# Designing a minibinder against a bacterial ribosome recycling factor domain-containing protein

Target sequence: MALQLPLSQIGNISTLDPRTLTVQPWEKSLLDEITRAIINANLGLNPQNNGEVIIISVPVLTEERRKDLVKRARAEGENAKVSLRTQRKDANDMVKSLKDEGLSEDAVKNAELDVQNLTNSYSTKVDELVSVKEEDIMKV

Starting binder: MSKKEEKLKEIQEFLKFYEENKEYIEKNPNSPIGKKYKALKKKGLKAIVDIIAYKLIELIAAGGDDEDDFEASLLKEELEKEENQ

Predicted structure:
Amino acid sequence: MALQLPLSQIGNISTLDPRTLTVQPWEKSLLDEITRAIINANLGLNPQNNGEVIIISVPVLTEERRKDLVKRARAEGENAKVSLRTQRKDANDMVKSLKDEGLSEDAVKNAELDVQNLTNSYSTKVDELVSVKEEDIMKV
Amino acid sequence: MSKKEEKLKEIQEFLKFYEENKEYIEKNPNSPIGKKYKALKKKGLKAIVDIIAYKLIELIAAGGDDEDDFEASLLKEELEKEENQ
């Protein structure tokens, strides 16, 4: 049994065209609130408040927009690699603590190699995922 | 309870609390009730935006070509980032 409340409790929502919604809140004071909330969500939406309704659309993928998306994908990839370096350091610190608990020099060396190999493998996967996403962004 | 049902509940809580307390909130915005309203409003407005975004994803995807599917997936990715912050 679904206890779903219809969105009509905030107002009328309709489609203007295949890429555009209109939202007409029951409370006109919500027009500005919802418009600001959409902008603050940073979803790439283009809300326009004309005093009666909010007209909300998704911008078309221009060449400029595509370049911005590629730049963001590259930044996310670099951030992921920074996180991998932090995780490598934490793992190596844990291996050192196991050495203090009696783990052999050979076992420590093997564990450090495993950490290095795993970290390198994930860094390569990050680069590949970024490259695939860049290709998808520019191809469409 | 689905994510959509959770969001609708948050919207209802926001709107109901405002209707029950609006005269007091307007006079006393920095009171404990006023501060509770601000928190509920933040959640409720976020839920409204999320529902609008889901509706747009559905609308764009119904267009059916590869560019529409890609654009719907981009909006979905951005929405999922926001939800996982």

All structures and binding outcomes here are computed predictions, not measurements.

## I52S and E77Y

Consider I52S with E77Y: predicted affinity falls far below that of the starting binder. Binder I52, in helix 2, rests against target V23 and I56, while binder E77, in helix 3, forms a salt bridge with target K133. The changes remove hydrophobic bulk and a charge, and either could explain why the candidate has no reliable placement.

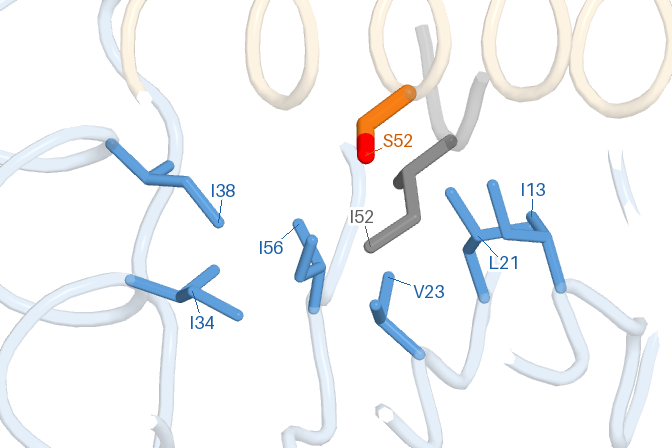
I52S near target V23 and I56, with the old side chain gray, the new one orange and target residues blue. Here and below, any dashes link polar atoms that lie close in one sampled model; the text follows the consensus of the predictions, so the two can differ.

## L56M and L59F

Here's what L56M and L59F do: they sharply lower predicted affinity, leaving the binding mode uncertain. In helix 2 of the parent sequence, L56 meets target L21 and L45, and L59 meets target T15, P18, R19 and L21. Both replacements are hydrophobic, so the difficulty may be shape.

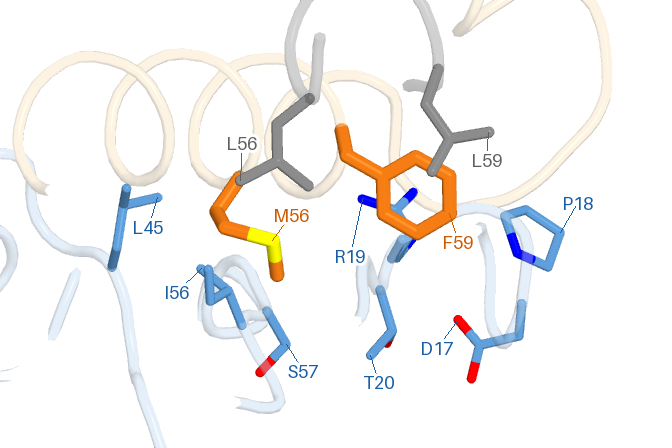
L56M and L59F, overlaid on the parent's pose, near target P18, R19 and L45.

## E5K and L74F

Next come E5K and L74F, and modelled binding worsens greatly. Binder E5, in helix 1, has no consistent target partner, and binder L74, in helix 3, only grazes target L61 and L69. These sparse contacts do not explain why the candidate fails to dock convincingly.

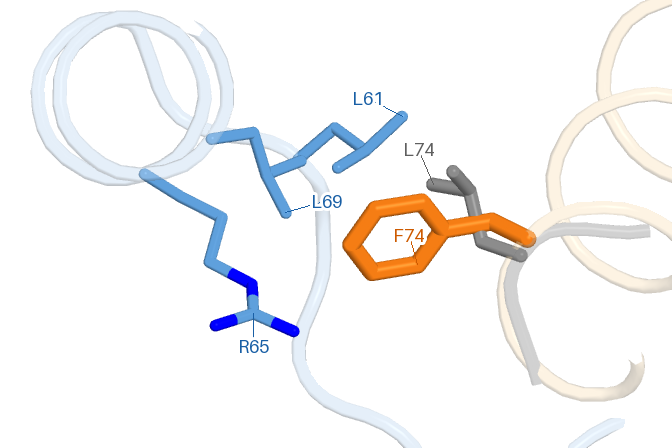
L74F, overlaid on the parent's pose, near target L61, R65 and L69.

## K4L and L56V

If the binder takes on K4L and L56V, its engagement is expected to be severely impaired. Binder K4, in helix 1, makes no lasting contact. No dependable complex emerges, perhaps because the shorter valine at 56 cannot reach target L21 and L45 as leucine does.

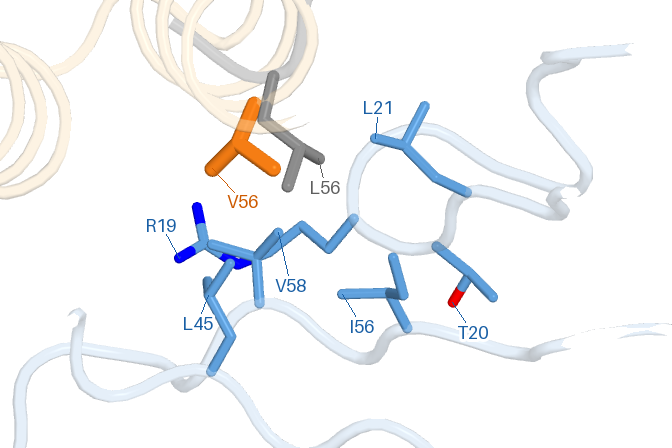
L56V near target L21, L45 and V58.

## K41H

Relative to the parent sequence, K41H is predicted to bind far worse, with no well-defined pose. Binder K41, in helix 2, lies against target E33 and forms a salt bridge with it. Histidine is shorter and mostly uncharged, so this lone change suggests that the pairing matters.

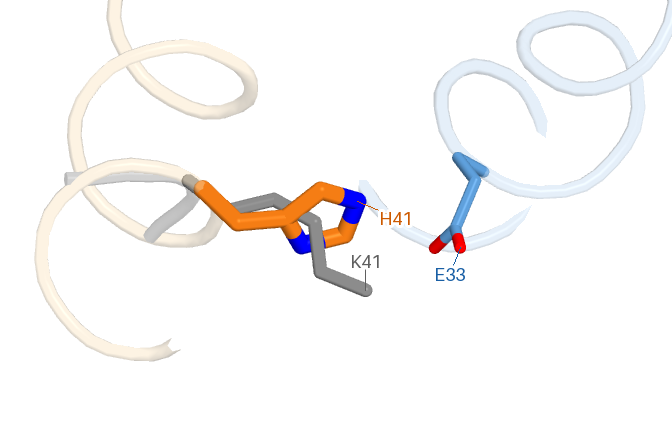
K41H, overlaid on the parent's pose, beside target E33.

## I48M and E71I

Consider I48M with E71I: predicted affinity rises. In binder helix 2, M48 keeps isoleucine's contact with target I34 but loses target I10. In helix 3, I71 gives up glutamate's salt bridge to target R19 and its contact with target L61, meeting target P59 instead. Binder E67 also gains a hydrogen bond to the target L61 backbone.

A nonpolar residue may suit this stretch of the target, though neither change can be credited alone. Both enter the parent sequence.

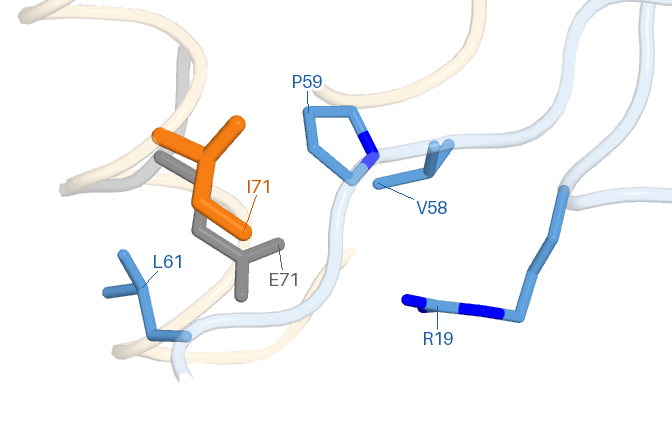
E71I near target R19, V58, P59 and L61.

## L45S and V49A

Here's what L45S and V49A do: they greatly reduce predicted affinity, and the pose becomes unreliable. In binder helix 2, L45 covers target E33 and I34, and V49 covers target A37 and I38. Shrinking both probably leaves this largely hydrophobic face of a target helix poorly covered.

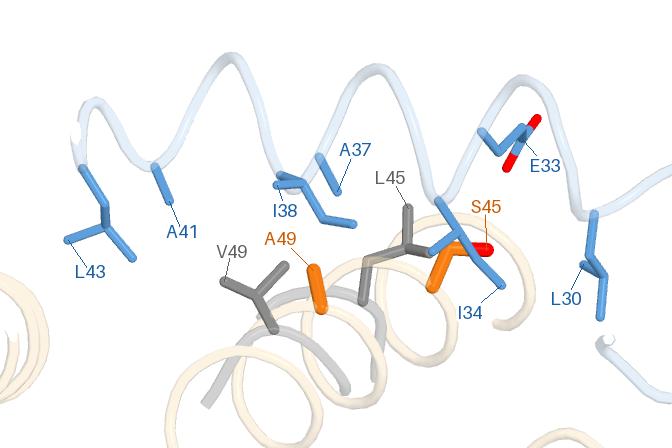
L45S and V49A near target E33, I34, A37 and I38.

## E78R

With E78R, modelled binding improves. Binder E78, in helix 3, touches target L43 but sits near the like-charged target E76. Arginine keeps the L43 contact, hydrogen-bonds to that residue's backbone and forms a salt bridge with target E64. The pose shifts too, bringing binder M48 against target I10 and binder I60 against target R19.

A long, positive hydrogen-bond donor appears to suit this acidic neighborhood. R78 joins the parent sequence.

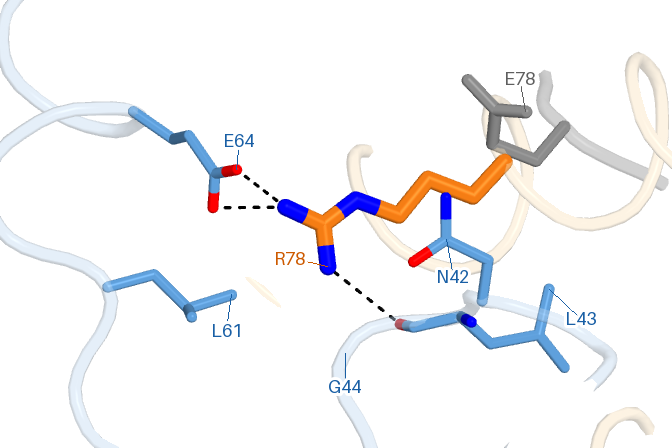
E78R near target L43, G44 and E64.

## L45I and I71R

If the binder takes on L45I and I71R, its engagement will likely be much weaker. Binder I45 only brushes target E33 and I34, which leucine contacts fully. Binder I71 now lies against target R19 and V58, so arginine there puts two positive charges close together. Looser packing and repulsion may both contribute.

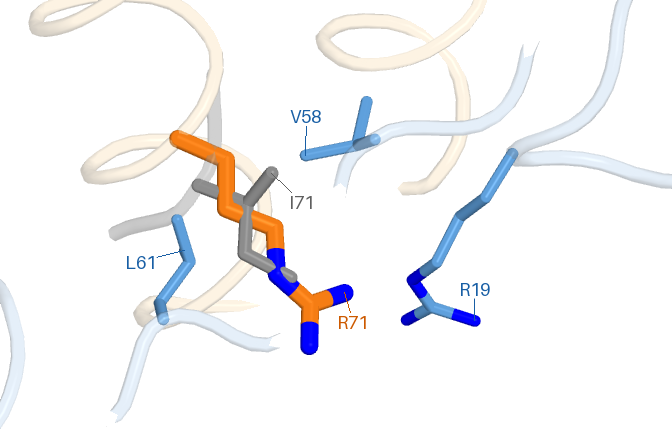
I71R near target R19, V58 and L61.

## L8R and L56T

Relative to the parent sequence, L8R with L56T is expected to bind far worse and has no trustworthy placement. Binder L8, in helix 1, hardly reaches target P6, whereas binder L56 nestles among target L21, L45 and V58. Methionine, valine and threonine at 56 all accompany large losses, suggesting a preference for leucine's shape, although each comes with a second change.

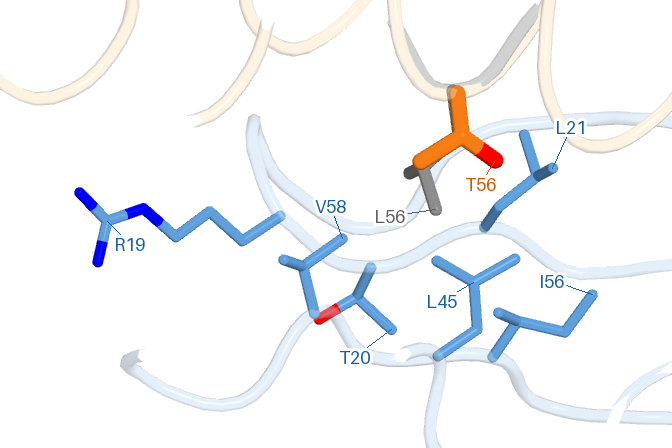
L56T near target L21, L45 and V58.

## V49I and L59K

Consider V49I with L59K: predicted affinity drops steeply, and the binding mode is unresolved. The larger isoleucine may crowd target A37 and I38. Lysine at binder position 59 would bring a positive charge to the loop holding target R19. The two effects cannot be separated.

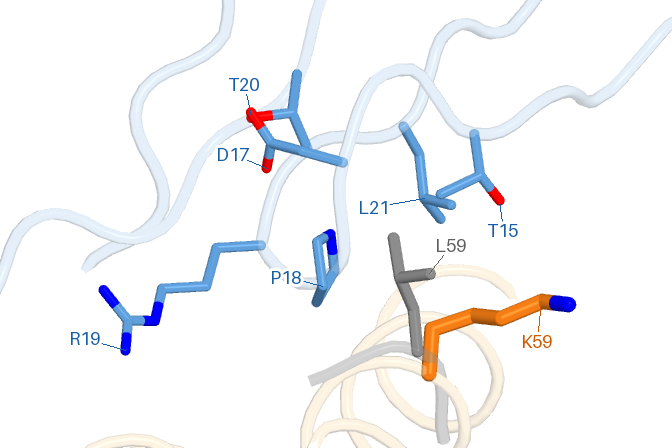
L59K near target T15, P18, R19 and L21.

## K4L and L59Q

Here's what K4L and L59Q do: they raise predicted affinity. Binder L4 reaches target L3, where lysine has no stable partner, and binder L8 gains contacts with target L5 and Q9. Binder Q59 retains leucine's contacts with target T15 and P18, while adding hydrogen bonds to T15 and to the backbone of target D17, P18 and T20.

Glutamine's neutral amide can both donate and accept hydrogen bonds, which plausibly suits this loop. The gain belongs to the pair, and both changes are carried forward.

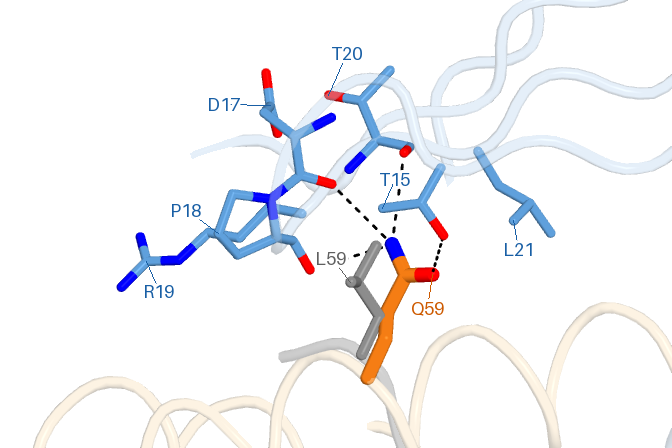
L59Q near target T15, D17, P18 and T20.

## E5M and F70W

With E5M and F70W, modelled binding holds about level. Binder position 5 still has no regular partner. In helix 3, W70 keeps phenylalanine's contacts with target E64, R65 and D68, adding a hydrogen bond to D68 and contact with target L61. Binder L74 loses L61, however, which may offset the additions. The parent sequence is retained.

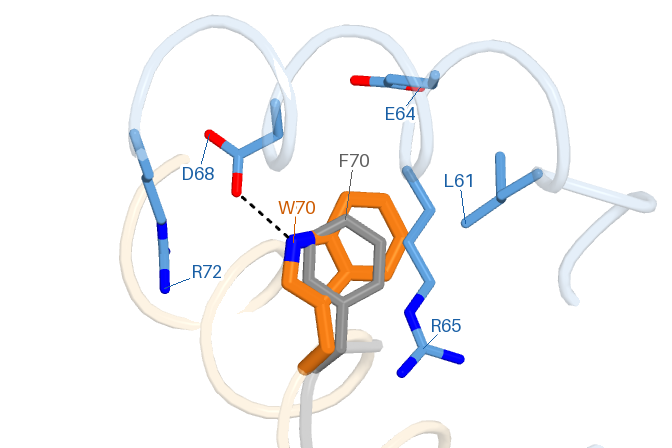
F70W near target L61, E64, R65 and D68.

## K42E and Q59I

If the binder takes on K42E and Q59I, its engagement is predicted to suffer greatly. Binder position 42, in helix 2, has no persistent contact before or after. Binder I59 touches target T15 and L21, but glutamine's hydrogen bonds are gone. Their loss is the likelier cause, though the charge reversal at 42 could contribute.

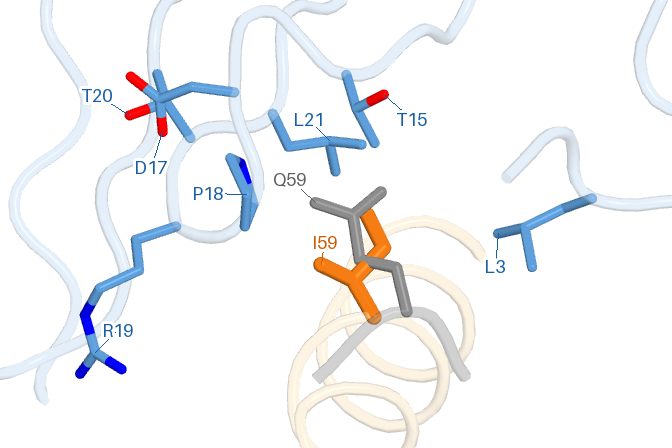
Q59I near target T15, D17, P18, T20 and L21.

## Y18F and I52R

Relative to the parent sequence, Y18F with I52R is predicted to bind far worse, without a credible docking. Binder Y18, in helix 1, only skims target E27. Arginine at 52 would push a long, charged side chain against the nonpolar target V23 and I56, probably the greater problem.

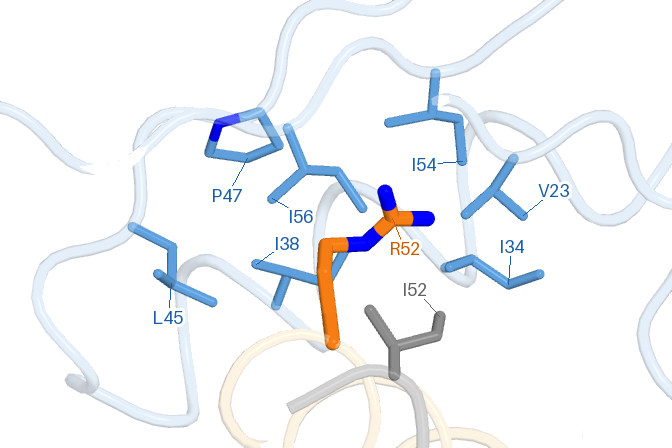
I52R, overlaid on the parent's pose, near target V23, I38 and I56.

## L8M and I52S

Consider L8M with I52S: predicted affinity is much lower. Binder M8 trades leucine's contacts with target L5, P6 and Q9 for target L7 and I10. Binder S52 makes only glancing contact with target V23 and I56, and neighboring binder I51 loses target P6 and L7. Every polar replacement at 52 accompanies a large loss, consistent with a need for hydrophobic bulk.

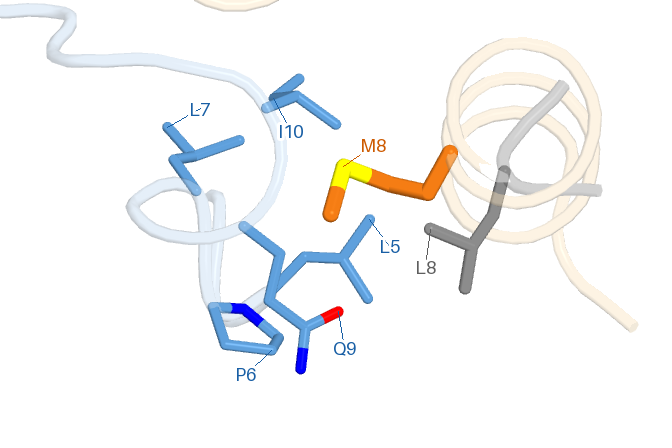
L8M near target L5, P6, L7, Q9 and I10.

## E5W and K55L

Here's what E5W and K55L do: they lower predicted affinity. Binder W5, like glutamate, finds no consistent partner. In helix 2, L55 keeps lysine's contact with target L7 but exchanges target L21 for I13, while binder I51 loses target P6. Lysine's longer chain may fit better here, though the tryptophan's effect is not isolated.

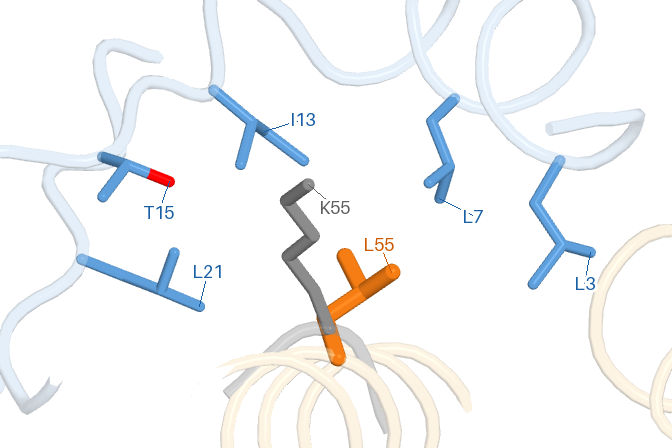
K55L near target L7, I13 and L21.

## The resulting design

The best design carries K4L, I48M, L59Q, E71I and E78R. It has a confidently modelled interface and is predicted to bind far better than the starting binder.

Final sequence: MSKLEEKLKEIQEFLKFYEENKEYIEKNPNSPIGKKYKALKKKGLKAMVDIIAYKLIEQIAAGGDDEDDFIASLLKERLEKEENQ

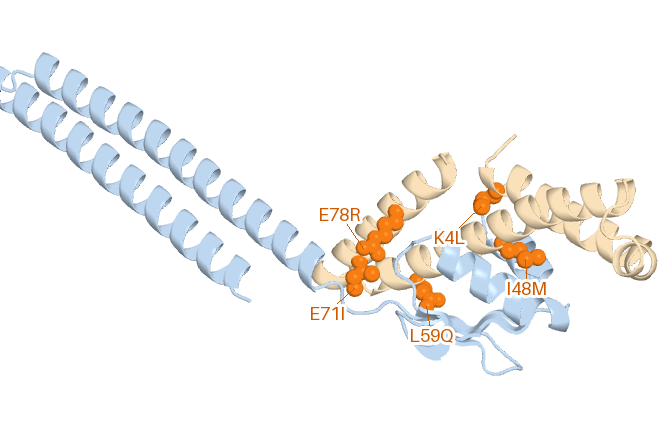
The final complex, with the target pale blue, the binder pale orange and side chains that differ from the start as orange spheres.

## What this target wants

The predictions favor a hydrophobic core on binder helix 2. Binder L45, M48 and V49 cover target I10, I34, A37 and I38, binder I52 meets target V23 and I56, and binder L56 meets target L21 and L45. On helix 1, leucines at 4 and 8 extend the contact to the target's N-terminus.

Around this core, the models favor specific polar partners: binder K41 for target E33, a neutral amide at 59 for target T15 and the following loop, and arginine at 78 for target E64 and the L43 backbone. They also favor isoleucine at 71 and lysine at 55, and tolerate either phenylalanine or tryptophan at 70.

The predictions argue against shrinking the core or making it polar, reshaping its leucines, and placing positive charge near target R19. Only the preferences at 41 and 78 rest on single changes; the others are inferred from pairs.